# Substitutions in a minibinder against an alphaproteobacterial lipoprotein

A tryptophan at the end of a β-strand is the landmark of this site on the target, a lipoprotein from Alphaproteobacteria. The 67-residue minibinder pairs its fourth strand with that strand, while its second and third strands meet a helical patch.

Target sequence: MNNIVKFPVVLLFVLTGCTETSPEQLKEIYSVSRLSNGSYSAMIEVRENHASQQDKFSQSAFNEICGGPAAITSRTVSAPFNKQTTYTQRTWNPAVGQLVQTASFPVNTPHVRMTYGFECS

Starting binder: SELVDESKELLKEVLKLGDDIEVESVKREGNKTIITFTYPENGIPQSMELIIDEEIKQIKLIEFKDN

Predicted complex (target, then binder):
Amino acid sequence: MNNIVKFPVVLLFVLTGCTETSPEQLKEIYSVSRLSNGSYSAMIEVRENHASQQDKFSQSAFNEICGGPAAITSRTVSAPFNKQTTYTQRTWNPAVGQLVQTASFPVNTPHVRMTYGFECS
Amino acid sequence: SELVDESKELLKEVLKLGDDIEVESVKREGNKTIITFTYPENGIPQSMELIIDEEIKQIKLIEFKDN
């Protein structure tokens, strides 16, 4: 069952060993705003089946935004709503040693809006 | 398993994903093995399904991406 998958680009992984999203980018992704009491409000829309695992990513993002530990003070999950996403299928093509796109079309998938309150230490 | 390990390495190399890719589940449906992977992208969990059909020796990767 060892599918022959040719990987000519091991070098690419070595050259790009660091990835990071800046605090400014995270503020945009989470639509962060400062509340009148000095705390922060954040909001993100995620697939419904990702809501339970989202909290660890949100905690990490808020730590980055704060430049130190953040305390999540509130959490609200909306009722589900449909949002259009793109279904993409890629199929392994051994002749070129790559996954190649063989289908792509819009589908509606259930999402929730997660709203957080957080404070920086 | 060896299949899961090989699949993870394939995804890391082909999709330029780091060590933060994780196997969420492995299940078998007839002649197919379906492996679900999760990874963070810009602080948001993403998932992919890798479908391996051992009878026809076909590998597919399925994603649902936000627009």

The structures and binding effects described here, however plausible, are computed predictions rather than measurements. Each mutant is compared with the parent, the best design at that point.

## L3M+E63H

Introducing L3M+E63H lowers predicted affinity. In strand 4, H63 keeps the backbone pairing with target T88 but loses the salt bridge to target R90, and binder N67 loses its hydrogen bonds. Position 3 makes no lasting contact either way, although the two substitutions' effects cannot be separated.

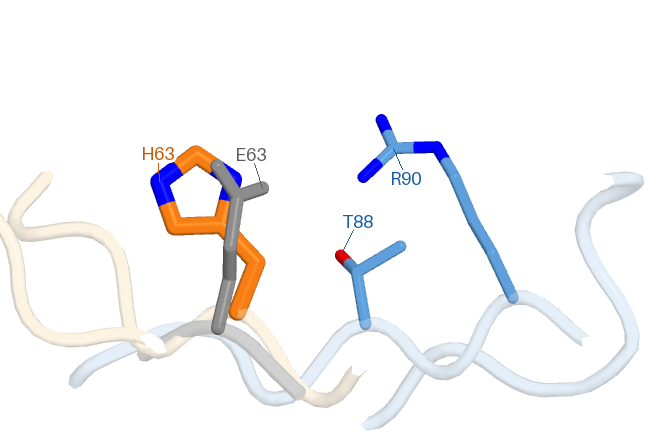
E63H beside target T88 and R90, with the old side chain gray, the new one orange and target residues blue. Dashes in these pictures mark polar contacts in a single prediction; a bond that most other predictions lack is treated as absent in the text.

## I62N

With I62N, modelled binding suffers. The strand 4 isoleucine rests against target Y87 and Q89, and asparagine keeps both contacts while adding hydrogen bonds. Those bonds probably fail to repay the cost of taking an amide out of water.

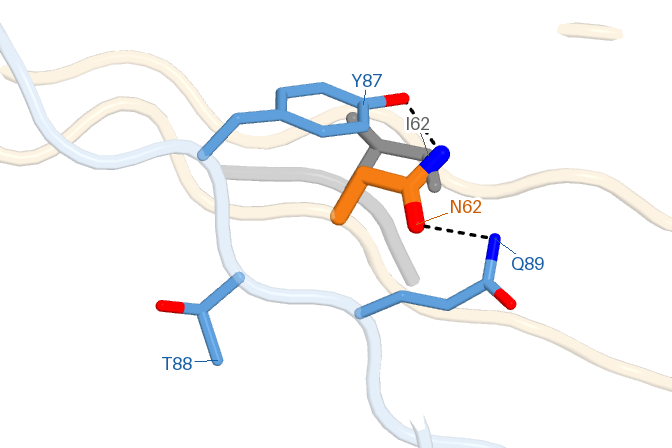
I62N with target Y87, T88 and Q89.

## E6D+I44S

The E6D+I44S mutant is predicted to bind more weakly than the parent. Binder I44, in strand 3, nestles against target I29 and I44, whereas serine only grazes the surface. Position 6 has no stable contact before or after, so lost hydrophobic packing is the likelier cause.

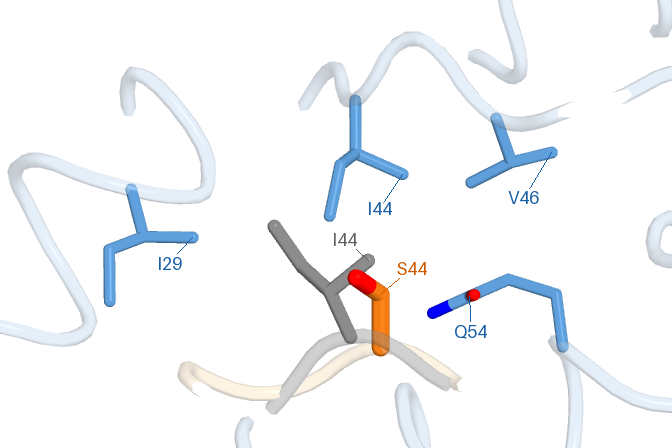
Binder I44S with target I29, I44, V46 and Q54.

## E13D+L61I

Introducing E13D+L61I decreases computed affinity. In strand 4, I61 retains the backbone bond to target R90 and contact with target L99, but stops packing against the arginine. A β-branched side chain may fit less well, though position 13 in helix 1 also loses its faint contacts.

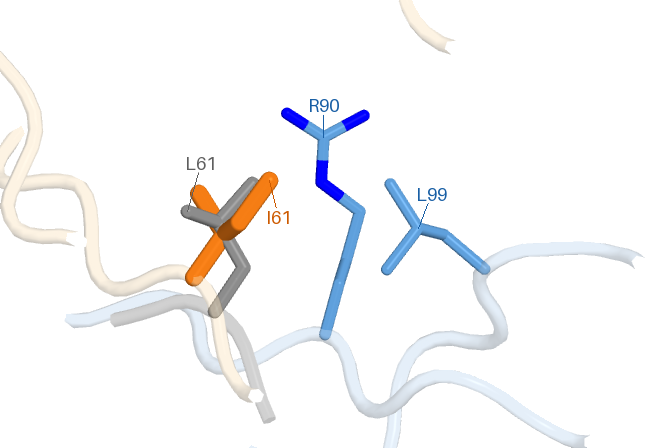
L61I with target R90 and L99.

## E13M+L61G

With E13M+L61G, predicted binding suffers severely, and the binder cannot be placed reliably. There are no new contacts to interpret, but glycine removes the side chain that lies against target R90 and L99 and may loosen the pairing strand.

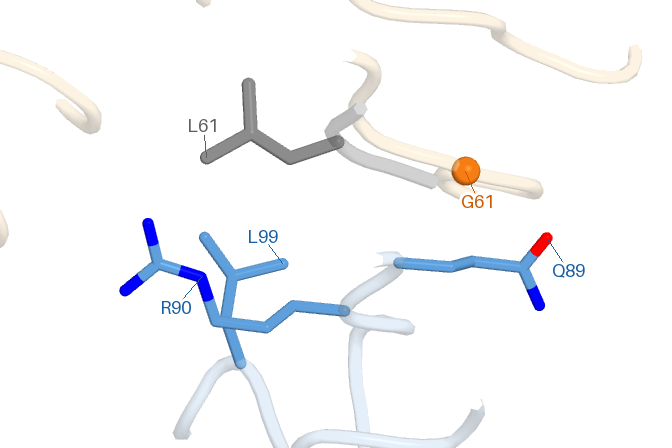
L61G laid onto the parent's pose, with target Q89, R90 and L99.

## L10F

The L10F mutant's predicted binding is on par with the parent's. Both side chains reach from helix 1 to target W92, and binder V14 now touches that ring too. The added contact brings no clear benefit, and the starting design remains the parent.

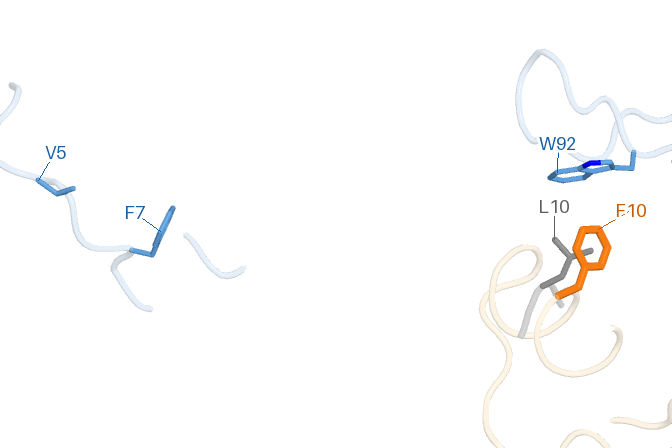
L10F with target V5, F7 and W92.

## P45A

Introducing P45A increases predicted affinity, and the substitution is carried forward. This strand 3 residue gives up contact with target Q53 but stays against target H50, Q54 and F57, and its backbone now bonds to Q54 as well as H50. Alanine has the backbone NH that proline lacks, which plausibly explains the gain.

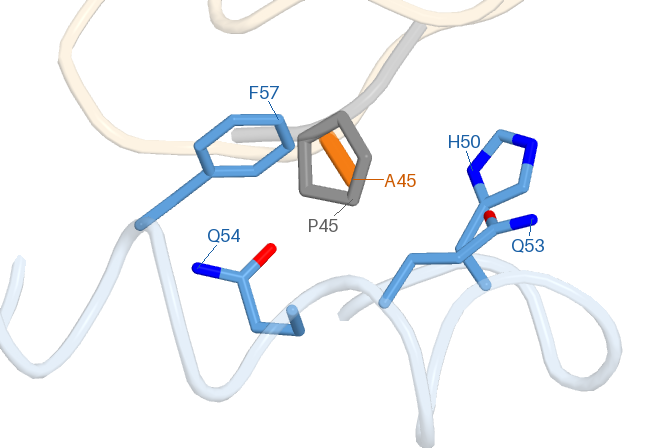
P45A with target H50, Q53, Q54 and F57.

## T38I+F64I

With T38I+F64I, modelled binding improves, and this mutant becomes the parent. In strand 2, I38 lies against target H50 and Q53, where threonine only brushes the latter. In strand 4, I64 keeps target R47 and Y87 and trades V107 for T85, while binder D66 gains a hydrogen bond to target H111. Better packing at either position could be responsible.

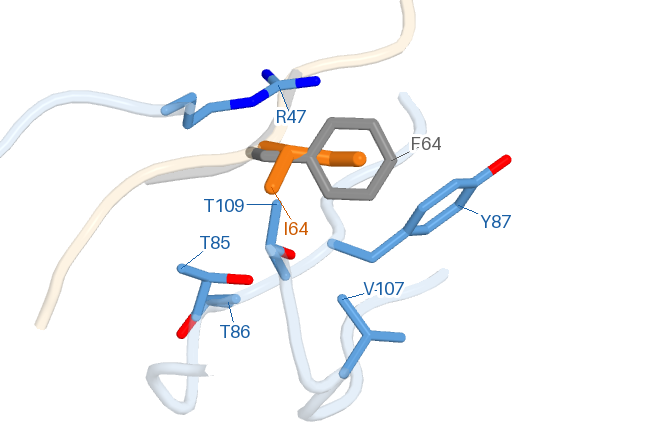
F64I with target R47, T85, T86, Y87, V107 and T109.

## A45F

The A45F mutant is expected to bind far more weakly than the parent. Phenylalanine contacts target H50, Q53, Q54 and F57, but the backbone hydrogen bonds at position 45 vanish, as does the bond from binder S47 to target H50. The ring probably holds strand 3 too far from the helix.

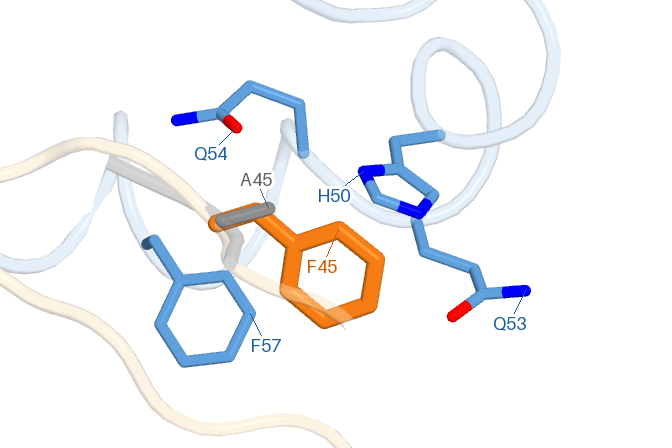
A45F with target H50, Q53, Q54 and F57.

## E63N

Introducing E63N leaves predicted affinity about the same, and the parent is kept. Backbone pairing with target T88 survives while the salt bridge to target R90 disappears. That bridge therefore looks dispensable here, and its loss alone is unlikely to explain L3M+E63H.

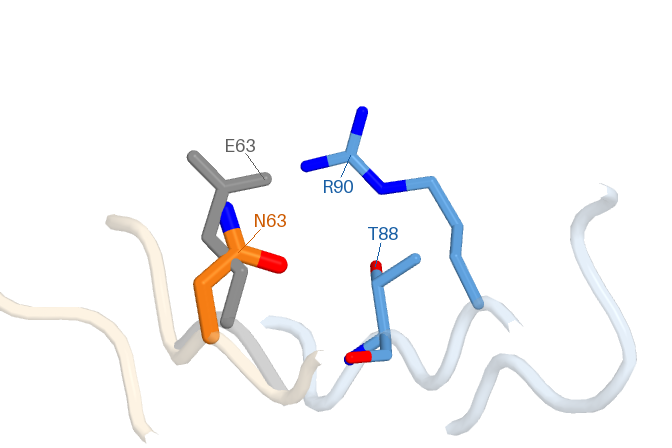
E63N with target T88 and R90.

## L61G

With L61G alone, computed binding suffers greatly. The binder shifts, G61 merely skims target R90 and T91, and the backbone bonds from binder positions 61 and 59 to target R90 and W92 are lost. Glycine's flexibility and poor strand propensity may let this end of the sheet come apart.

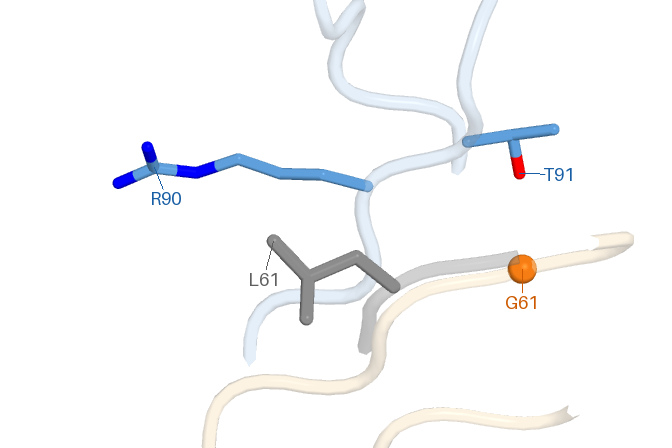
L61G with target R90 and T91, the parent laid onto the new pose.

## P40Y

The P40Y mutant roughly matches the parent in predicted binding and is not retained. In strand 2, tyrosine keeps proline's contact with target F57 and adds hydrogen bonds to target Q53. Losses elsewhere may offset these, including the salt bridge from binder E22 to target K56.

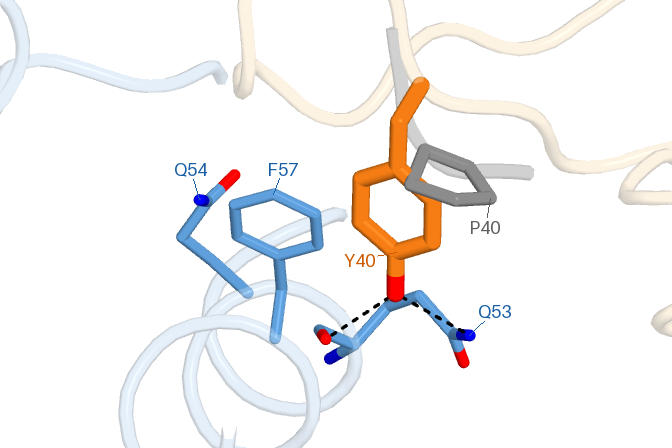
P40Y with target Q53, Q54 and F57.

## L10F

Introducing L10F into the current parent raises predicted affinity, and the substitution is carried forward. Here leucine hardly reaches target W92, while phenylalanine meets both target F7 and W92. Binder V14 and I59 gain contacts with the same aromatic pair. The ring may fill a gap absent from the starting design, where leucine already sits against the tryptophan.

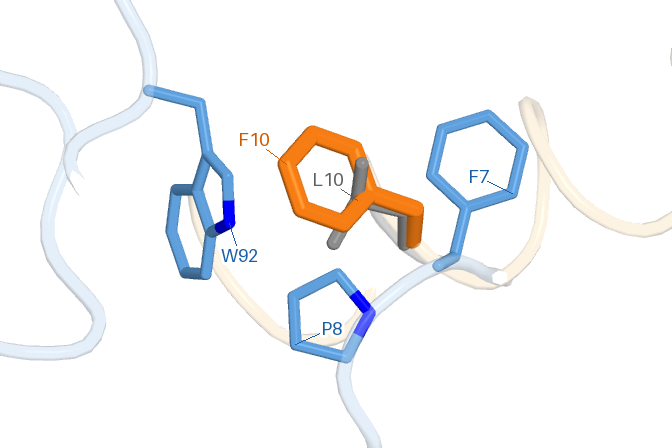
L10F with target F7, P8 and W92, the parent laid onto the new pose.

## E22D

With E22D, modelled binding weakens. The strand 1 salt bridge to target K56 persists, but the binder shifts and its F10 leaves target F7 and W92 for N2 and I4. Holding the bridge with a shorter side chain may pull the binder out of position, although that link is uncertain.

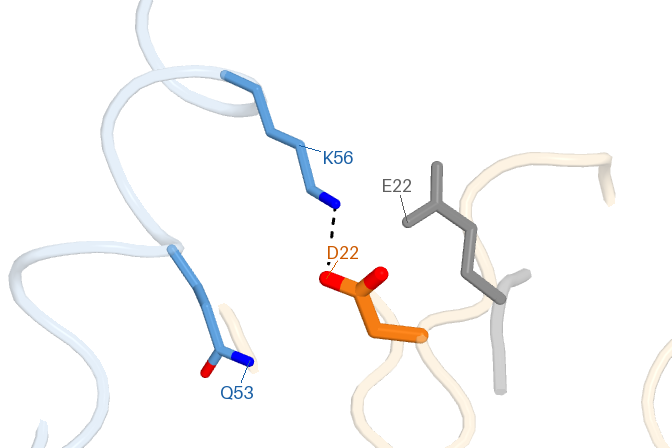
E22D with target Q53 and K56.

## N42K+A45I

The N42K+A45I mutant is predicted to bind much more weakly than the parent. Loop residue 42 loses its hydrogen bond to target T21 and most of its contact with target I29. Binder I45 loses the backbone bonds to target H50 and Q54. This echoes A45F and suggests crowding, but the lysine may contribute too.

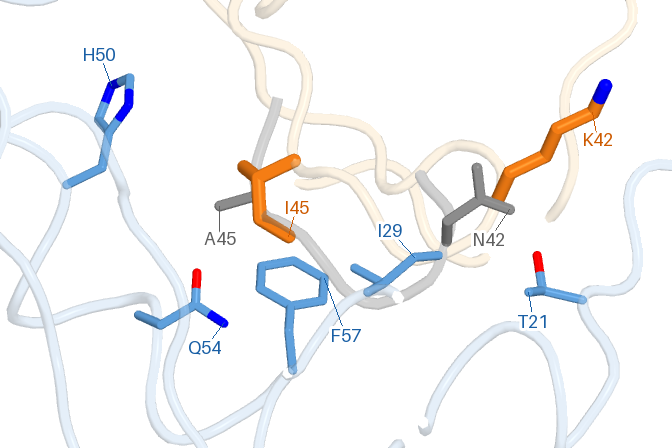
N42K+A45I with target T21, I29, H50, Q54 and F57.

## F10M

Introducing F10M reduces computed affinity. Methionine reaches target W92 but not F7, and the supporting contacts from binder V14 to target W92 and binder I59 to target F7 disappear. A flexible chain seems to hold this cluster together less well than a broad ring.

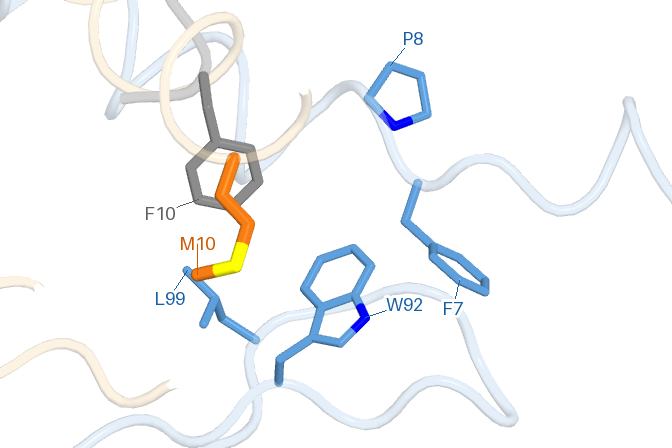
F10M with target F7, P8, W92 and L99.

## P40V

With P40V, predicted binding is essentially unaffected, so proline stays. Valine covers target F57 as proline does, amid scattered gains and losses elsewhere. Together with P40Y, this suggests that several shapes can supply that contact.

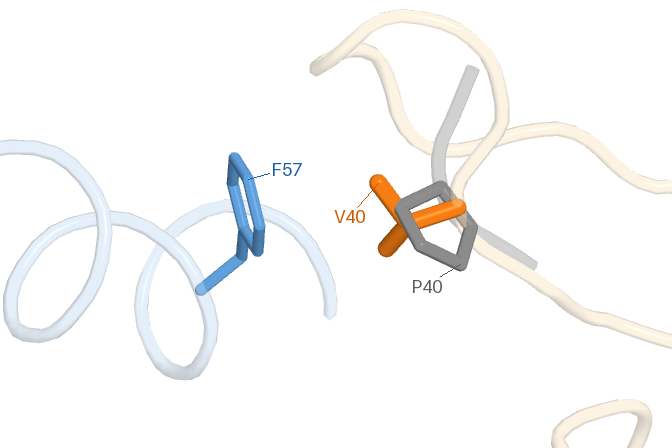
P40V with target F57.

## E6L+I59N

The E6L+I59N mutant's modelled binding is far weaker than the parent's. In strand 4, N59 keeps the backbone bond to target W92 but loses isoleucine's packing against target F7 and W92. Position 6 in helix 1 also loses target F7. An amide probably suits this aromatic patch poorly, though neither substitution is tested alone.

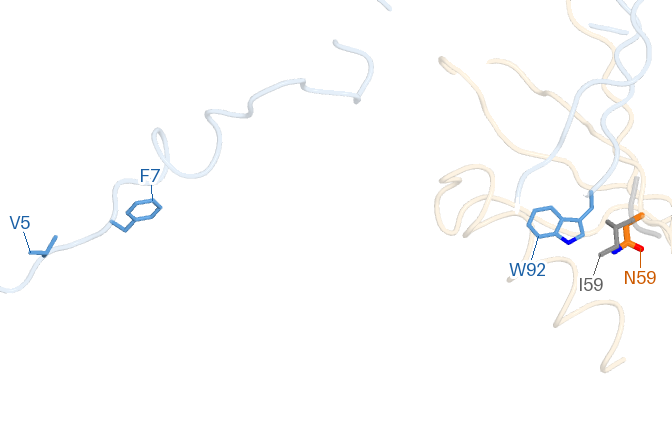
I59N with target V5, F7 and W92.

## Q46E

Introducing Q46E leaves expected affinity about unchanged, and the parent stands. Either side chain at this strand 3 position only brushes target H50, so the added charge presumably has little to act on.

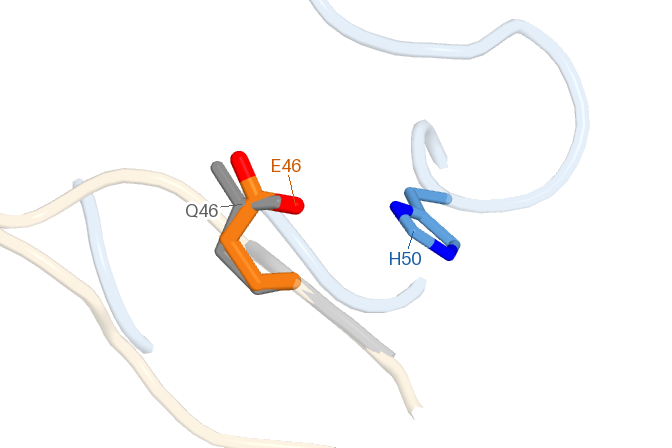
Q46E with target H50.

## The resulting design

The best design carries L10F+T38I+P45A+F64I. It is predicted to bind far better than the starting binder, and its interface is modelled with confidence.

Final binder: SELVDESKEFLKEVLKLGDDIEVESVKREGNKTIITFIYPENGIAQSMELIIDEEIKQIKLIEIKDN

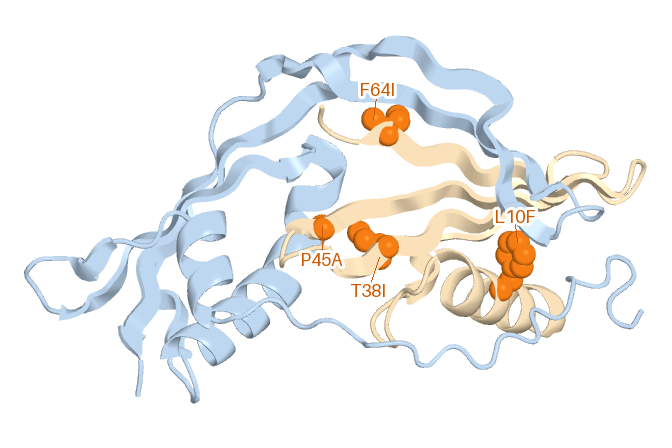
The final complex, with the target pale blue, the binder pale orange and side chains that differ from the start as orange spheres.

## What the target wants from a binder

The predictions favor an intact strand 4, with binder positions 59, 61, 63 and 65 pairing with target W92, R90, T88 and T86. Leucine is preferred at 61 and isoleucine at 59 and 62, while the charge at 63 appears optional. With the other retained substitutions in place, phenylalanine at 10 does best against target F7 and W92.

At the helical patch, the models favor a small residue at binder position 45 whose backbone can bond to target H50 and Q54, a hydrophobic residue at 44, and glutamate's reach at 22. Isoleucines at 38 and 64 are supported as a pair, and positions 40 and 46 tolerate the changes tried.

The predictions argue against glycine at 61, bulk at 45, and polar replacements for the isoleucines at 44, 59 and 62, even where these add hydrogen bonds.